Engineer: The target is a bacterial 4Fe-4S ferredoxin, an iron-sulfur protein. Its sequence: MSNCLQTPGVVKPVIDRDRCDGKADCVDVCPYNVFELGIMPPEQRTGLGFMTHVRGALNGWKQSFAVRAEACRACGLCVSACPEKAIRLQRD

The starting binder is a nanobody, numbered sequentially rather than by an antibody scheme: QVQLVESGGGLVRTGGSLRLSCAASGSISGPHRMKWYRQAPGLQREWIATISYKGKVFYASSVEGRFTGSRENEETVYLYLNNLEPEDTAVYYCEVQSYYPYQSYWGQGTQVTVSS

Structure prediction before any mutation:
Amino acid sequence: MSNCLQTPGVVKPVIDRDRCDGKADCVDVCPYNVFELGIMPPEQRTGLGFMTHVRGALNGWKQSFAVRAEACRACGLCVSACPEKAIRLQRD
Amino acid sequence: QVQLVESGGGLVRTGGSLRLSCAASGSISGPHRMKWYRQAPGLQREWIATISYKGKVFYASSVEGRFTGSRENEETVYLYLNNLEPEDTAVYYCEVQSYYPYQSYWGQGTQVTVSS
């Protein structure tokens, strides 16, 4: 299958919080609007790397979130478009 | 309230070209992206291109190399359809999406018909 699955929600994106820096390429390419930009809540910032805290402080903790992961059809566009390679697709 | 109007559709022969436009009216504030979709009778709507706020363009593989998107300004984008084939026959839709917070608005579509 070189394109999206017919059934949504079987495979969902997982975003690496130490790699994502909110560039929105995944938001721009997703045909099913799985992603939105948002602000990482403070309680999620613990346990991340030192440079992640530096980048977060500089960019306002902006990140991409898979807010509609159930609509994902495993298209692969978000994985290839992300310049930070922060996204992988994972079977639920 | 934002309204989007697509235009530029029509009947064209195989190998022909068209320019679609999508113009927003009303108050769009802040960064937003504009997406193009199409839907042929009996098929699911297909994403074909996204023009980001800064003008970067992403294409579906089905149209890459034949279609070109561009942004004229914050309210208007174009989609150039080249080397059209009968399989490109569809209603073409524009959607505008804000980045943060998320909001989404759709146009009513413009018909493209490609004859052999």
């Amino acid at each position: 299958m070189s394109n999206c699955l017919q059934t949504p929600g079987v495979v969902k994106p997982v975003i690496d919080r130490d790699r994502c820096d909110g560039k929105a390429d995944c938001v721009d390419v997703c045909p099913y609007n799985v992603f939105e930009l948002g602000i990482m809540p403070p309680e999620q910032r613990t346990g991340l790397g030192f440079m992640t805290h530096v980048r977060g402080a500089l960019n306002g903790w902006k990140q991409s979130f898979a807010v509609r992961a159930e609509a994902c059809r495993a298209c692969g566009l978000c994985v290839s478009a992300c310049p930070e390679k922060a996204i992988r697709l994972q079977r639920d | 309230q934002v309204q989007l109007v697509e235009s530029g559709g029509g009947l064209v022969r195989t190998g022909g070209s068209l320019r679609l436009s999508c113009a927003a009216s009303g108050s769009i504030s802040g960064p937003h992206r504009m997406k193009w979709y199409r839907q042929a009778p009996g098929l699911q709507r297909e994403w074909i291109a996204t023009i980001s706020y800064k003008g970067k363009v992403f294409y579906a593989s089905s149209v890459e190399g034949r279609f070109t998107g561009s942004r004229e300004n914050e309210e208007t984008v174009y989609l150039y359809l080249n080397n059209l084939e009968p399989e490109d026959t569809a209603v073409y839709y524009c959607e505008v999406q804000s980045y943060y917070p998320y909001q989404s608005y759709w146009g009513q579509g413009t018909q493209v018909t490609v004859s052999s």

Where does it sit?

Analyst: On a helical stretch of the target carrying the acidic D25 and D28, the following loop with P31 and N33, and a strand from E36 to I39. Every structure and binding outcome here is computed, not measured.

Engineer: What do the binder edits R33→Y and Y100→F do?

Analyst: The design is predicted to bind far less well than before. R33, in CDR1, forms a salt bridge with target D28, and Y100, in CDR3, rests against target G38 and I39. Tyrosine cannot replace that positive charge, but the variant has no reliable pose and neither edit is isolated.

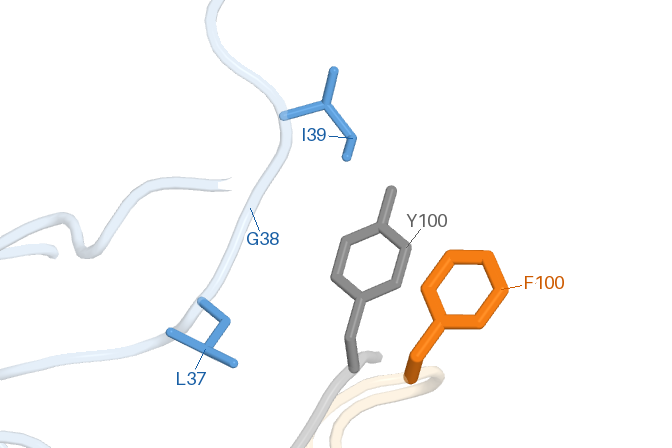
Y100→F overlaid on the earlier pose by target L37, G38 and I39, with the old side chain gray, the new one orange and target residues blue. The close-ups each come from a single predicted structure, whose polar contacts are dashed; only those that persist from model to model count as bonds in the text.

Engineer: What is the effect of Q97→S with Y99→R?

Analyst: Unfavourable, by prediction. In CDR3, Q97 hydrogen-bonds to target N33, while Y99 lies against target A24, D28 and L37 and hydrogen-bonds to D28. The new placement is uncertain, but arginine may be a poor substitute for that ring.

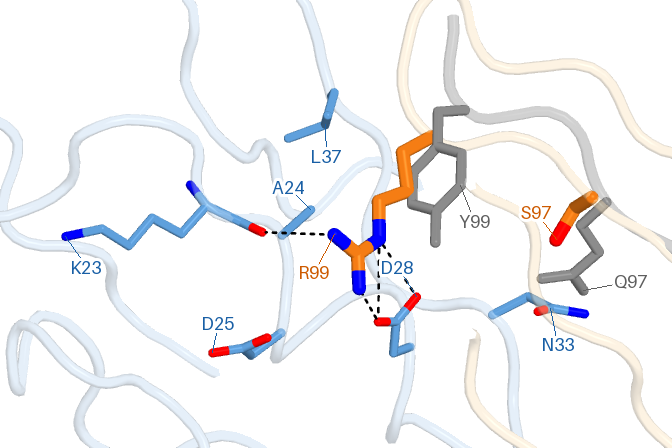
Y99→R and Q97→S near target A24, D28, N33 and L37.

Engineer: Where does Y102→K land?

Analyst: Below the incumbent, the best design so far, in predicted binding. Y102, in CDR3, packs against target E36. Lysine could pair with that acid, yet no dependable pose emerges, so opposite charge alone seems insufficient.

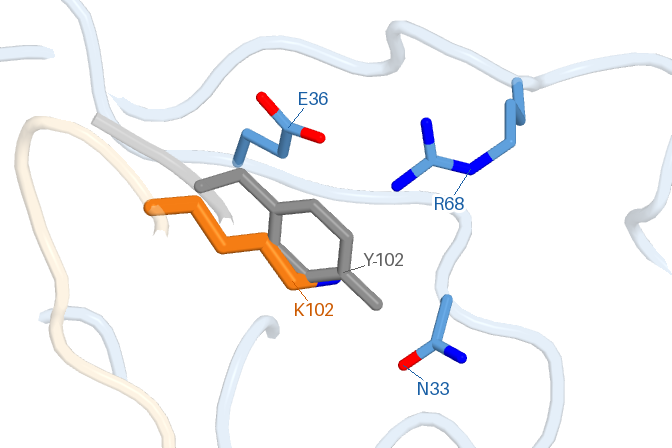
Y102→K near target N33, E36 and R68.

Engineer: How well is it expected to bind after S104→Y?

Analyst: About as well as before, by prediction. Neither side chain at this CDR3 position keeps steady contact with the target, and the edit is not kept.

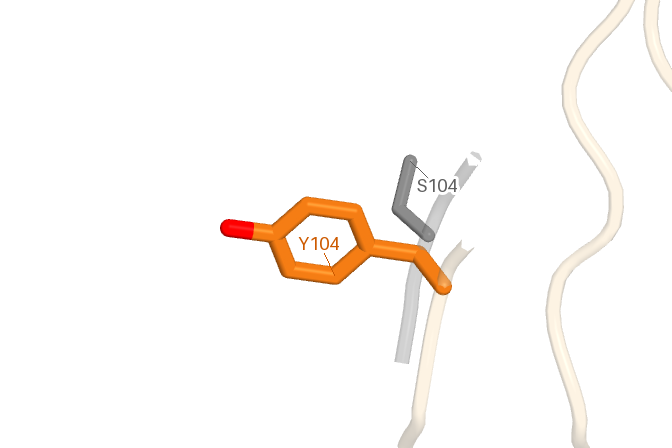
S104→Y, with no target residue close enough to draw.

Engineer: And Y99→F with Y102→E?

Analyst: Binding is predicted to suffer badly. Phenylalanine lacks the hydroxyl for bonding to target D28, and glutamate brings like charge toward target E36. Either could hurt, though the pose is unresolved.

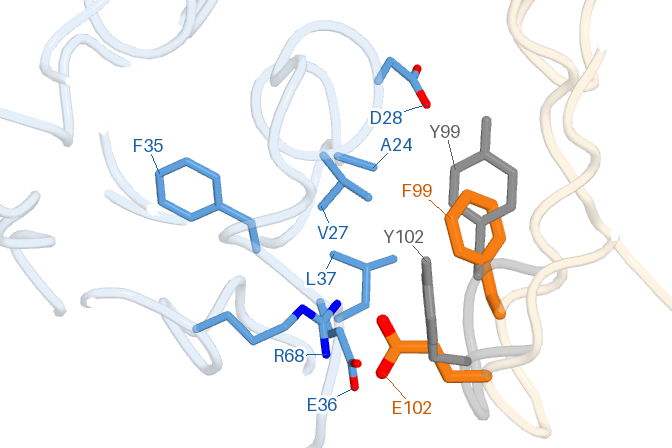
Y99→F and Y102→E overlaid on the earlier pose near target D28, E36 and L37.

Engineer: How does F58→R with Y102→N compare?

Analyst: Its predicted binding falls far below the incumbent's. F58, in CDR2, covers target D25, D28 and V29. There is no trustworthy new pose, but a flat ring may cover this helix better than a flexible charged chain. The loss of Y102 could also contribute.

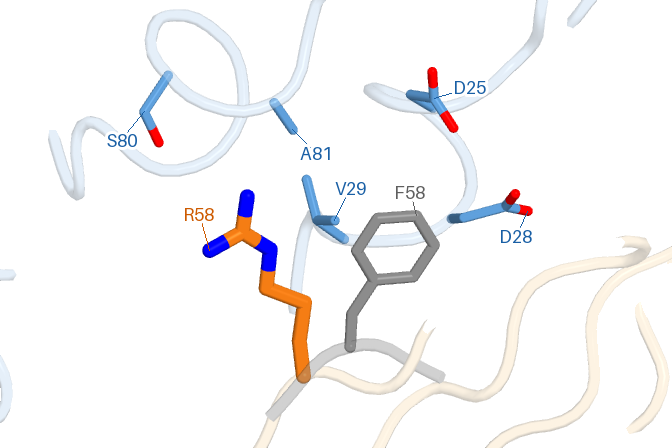
F58→R near target D25, D28 and V29.

Engineer: What about Y99→H and Y102→D?

Analyst: It is predicted to bind less well. Histidine has less reach than Y99 toward target D28, and aspartate could repel target E36. Without a settled pose, both remain inferences.

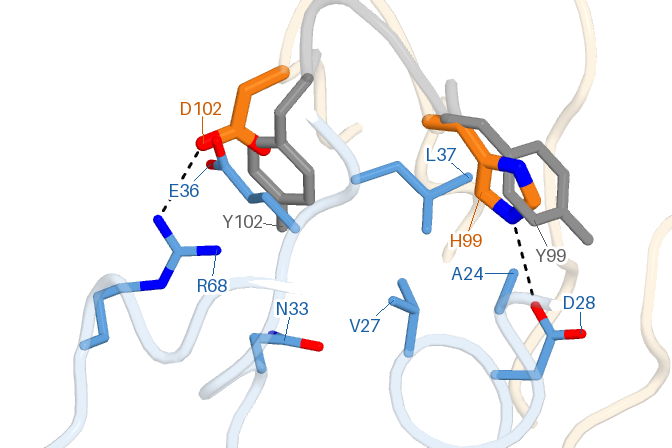
Y99→H and Y102→D near target D28, E36 and L37.

Engineer: What comes of R33→K with Y99→N?

Analyst: The computed effect is unfavourable. Both original residues engage target D28. Lysine keeps the charge, whereas asparagine gives up the ring that reaches target A24 and L37. The new contacts cannot be read with confidence.

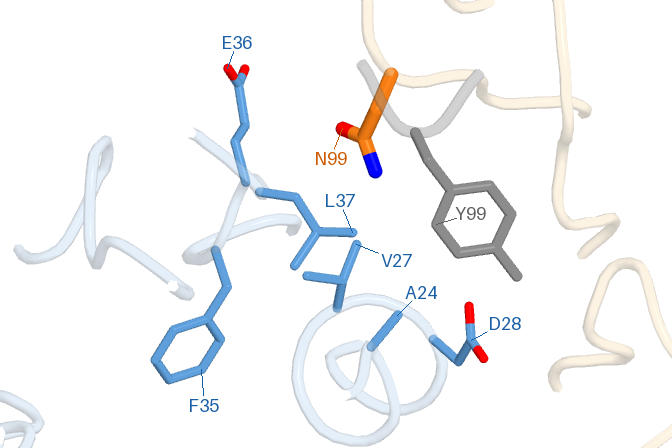
Y99→N near target A24, D28 and L37.

Engineer: Where do K35→R and E95→Y put it?

Analyst: Below the incumbent, as modelled. K35, in CDR1, hydrogen-bonds to the target's V27 and C30 backbone and to its N33, which the binder's E95 only grazes from CDR3. Two larger side chains may crowd this spot, though no firm pose shows it.

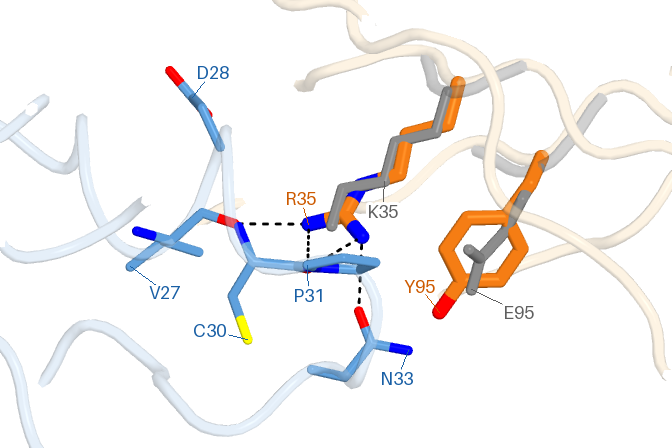
K35→R and E95→Y near target V27, C30 and N33.

Engineer: How about Y100→P with Y102→F?

Analyst: Predicted binding is weaker than before. Proline could bend CDR3 where it meets target G38 and I39, and phenylalanine drops a hydroxyl near target E36. The placement is too uncertain to separate them.

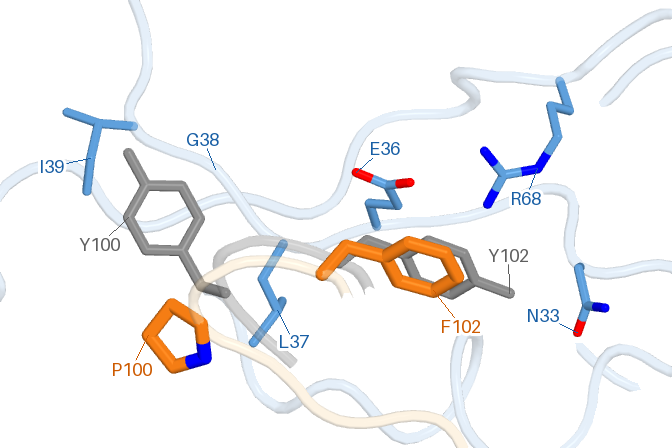
Y102→F and Y100→P near target E36, G38 and I39.

Engineer: What do S52→G and Y102→R do?

Analyst: Binding is expected to suffer. S52, in CDR2, only brushes target D28. No clear pose emerges, but as with lysine, a positive charge replacing Y102 brings no evident benefit from target E36.

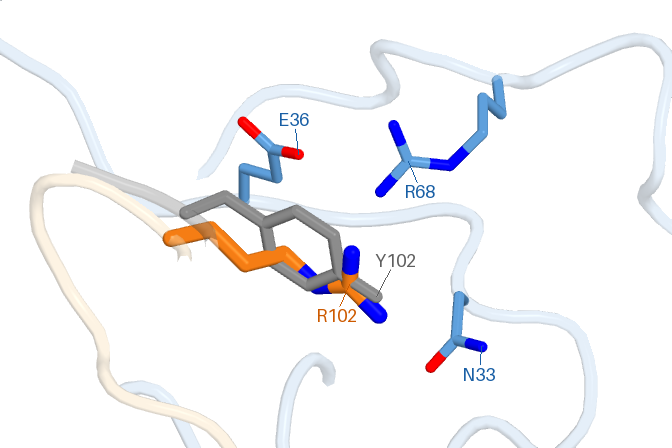
Y102→R near target N33, E36 and R68.

Engineer: Where does S52→G with Y100→M land?

Analyst: Above the incumbent in predicted binding, so both edits carry forward. G52 still only brushes target D28. M100 keeps the contacts with target G38 and I39 and adds L37 and K62. A flexible, nonpolar chain may follow this strand better, though the edit is not isolated.

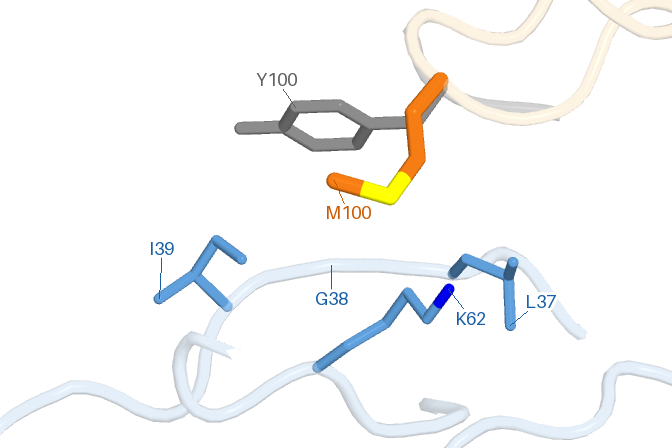
Y100→M near target L37, G38, I39 and K62.

Engineer: How is it predicted to bind after F58→I and Y102→F?

Analyst: Far less well, as modelled. I58 retains target V29 but loses D25 and D28, while F102 still lies against target E36. That suggests position 58 needs a broad ring as well as nonpolar character, though both edits may count.

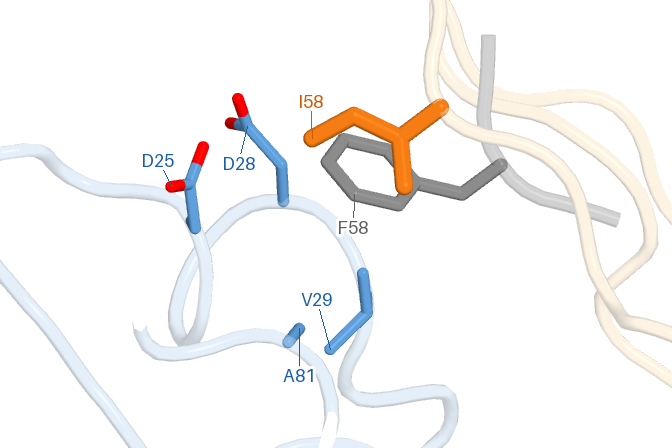
F58→I near target D25, D28 and V29.

Engineer: And the effect of R33→N with F58→R?

Analyst: Strongly unfavourable, by prediction. This removes both the salt bridge to target D28 and the ring covering it. Arginine at 58 evidently does not make up for them, and the binder has no convincing placement.

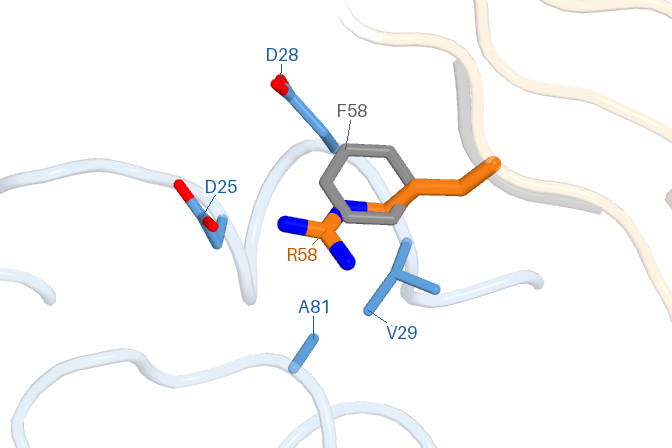
F58→R overlaid on the earlier pose near target D25, D28 and V29.

Engineer: How does Q97→G compare?

Analyst: It is predicted to bind better and becomes the incumbent. The Q97 hydrogen bond to target N33 goes, as do the binder's R33 contacts with target V27 and D28, salt bridge included. In exchange, K35 packs against target D28 and bonds to the V27 backbone, and framework Y37 bonds to the target's P31 backbone. Removing the side chain may let this face settle differently.

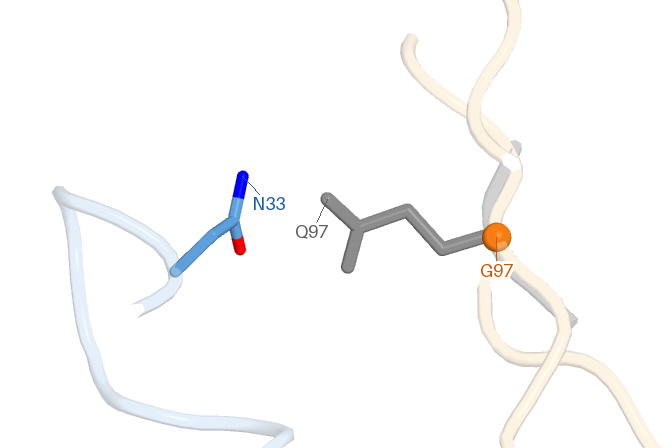
Q97→G near target N33.

Engineer: What about T50→L with G52→N?

Analyst: It is expected to bind much less well. In CDR2, L50 still touches target D28 but cannot make the threonine's hydrogen bond to its backbone. N52 gains a bond to D28, yet K35 loses those V27 and D28 contacts, and framework W47 loses target V29. The added bulk may displace the binder.

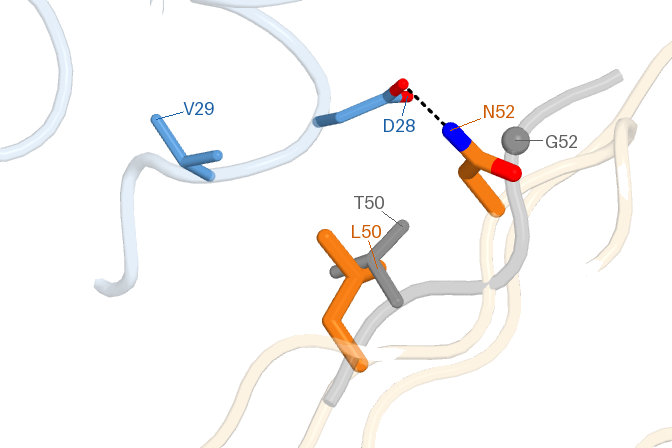
T50→L and G52→N near target D28 and V29.

Engineer: What does T50→L do alongside Y102→F?

Analyst: It is predicted to hurt binding severely, with no reliable pose. The hydroxyl that bonds to the target's D28 backbone is again missing. Two large losses sharing L50 cast suspicion on it, but F102, by target E36, also recurs in lower-ranked designs.

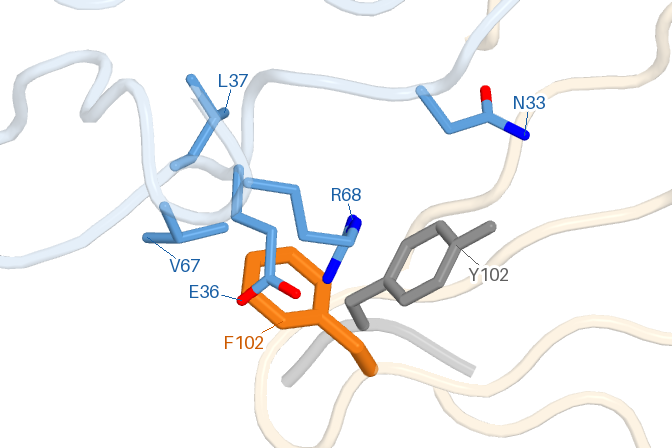
Y102→F overlaid on the earlier pose near target N33, E36 and R68.

Engineer: Where does K35→H land?

Analyst: Far below the incumbent in predicted binding, and this edit stands alone. Histidine is shorter and mostly uncharged, so it plausibly cannot bridge the target's V27 and C30 backbone and N33 as lysine does. Its own pose is undetermined.

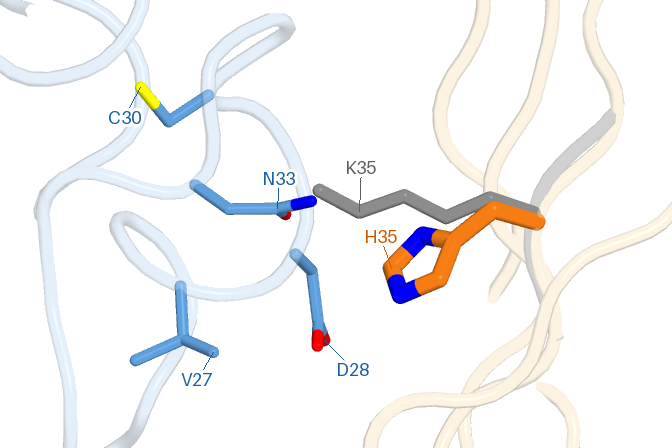
K35→H overlaid on the earlier pose near target V27, D28, C30 and N33.

Engineer: How well is it expected to bind after Y53→R and Y102→L?

Analyst: Better than before, by prediction, and both edits are kept. In CDR2, Y53 has no steady contact, whereas R53 grazes target G22, K23, A24 and L37. L102 packs against target N33 and makes a backbone hydrogen bond to E36, and Y99 gains a backbone-to-backbone bond with target L37. Leucine may let CDR3 lie closer along the strand, but the credit cannot be divided.

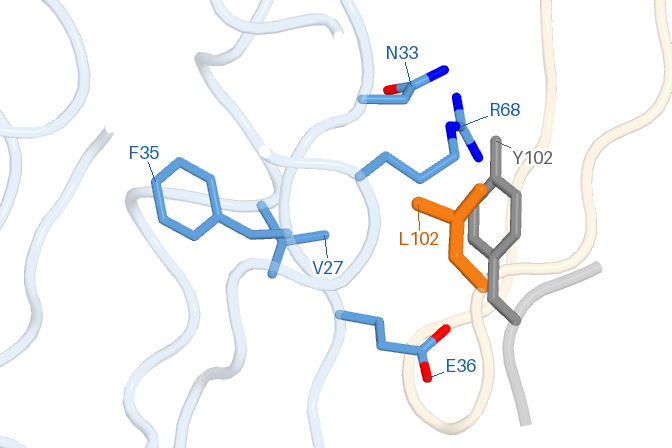
Y102→L near target N33, F35 and E36.

Engineer: Which design is best overall?

Analyst: That one, carrying S52→G, Y53→R, Q97→G, Y100→M and Y102→L. It has a confidently modelled interface and is predicted to bind far better than the start. Its sequence: QVQLVESGGGLVRTGGSLRLSCAASGSISGPHRMKWYRQAPGLQREWIATIGRKGKVFYASSVEGRFTGSRENEETVYLYLNNLEPEDTAVYYCEVGSYMPLQSYWGQGTQVTVSS

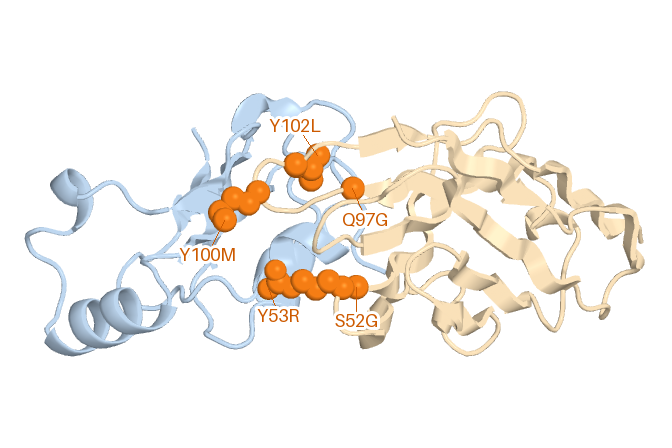
The final complex, with the target pale blue, the binder pale orange and side chains that differ from the start as orange spheres.

Engineer: So what does this target want from a binder?

Analyst: On the target's helix, the predictions favour a broad ring at binder position 58, a small hydrogen-bonding threonine at 50, and tyrosine at 99, all meeting target D28. Lysine at 35 ties the target's C30 backbone to its N33, with room left by glycine at 97. Binder K56 pairs with target D25, and framework Y37 and W47 cover target P31, though none of those three is varied.

Along the target's strand, the predictions favour nonaromatic, nonpolar side chains, methionine at 100 and leucine at 102, each seen only with a partner edit. They argue against replacing K35, F58 or Y99, adding bulk at 50, or putting charge at 102. The target's acids do not make every positive residue useful: here, fit and backbone hydrogen bonds appear to matter more than charge pairing.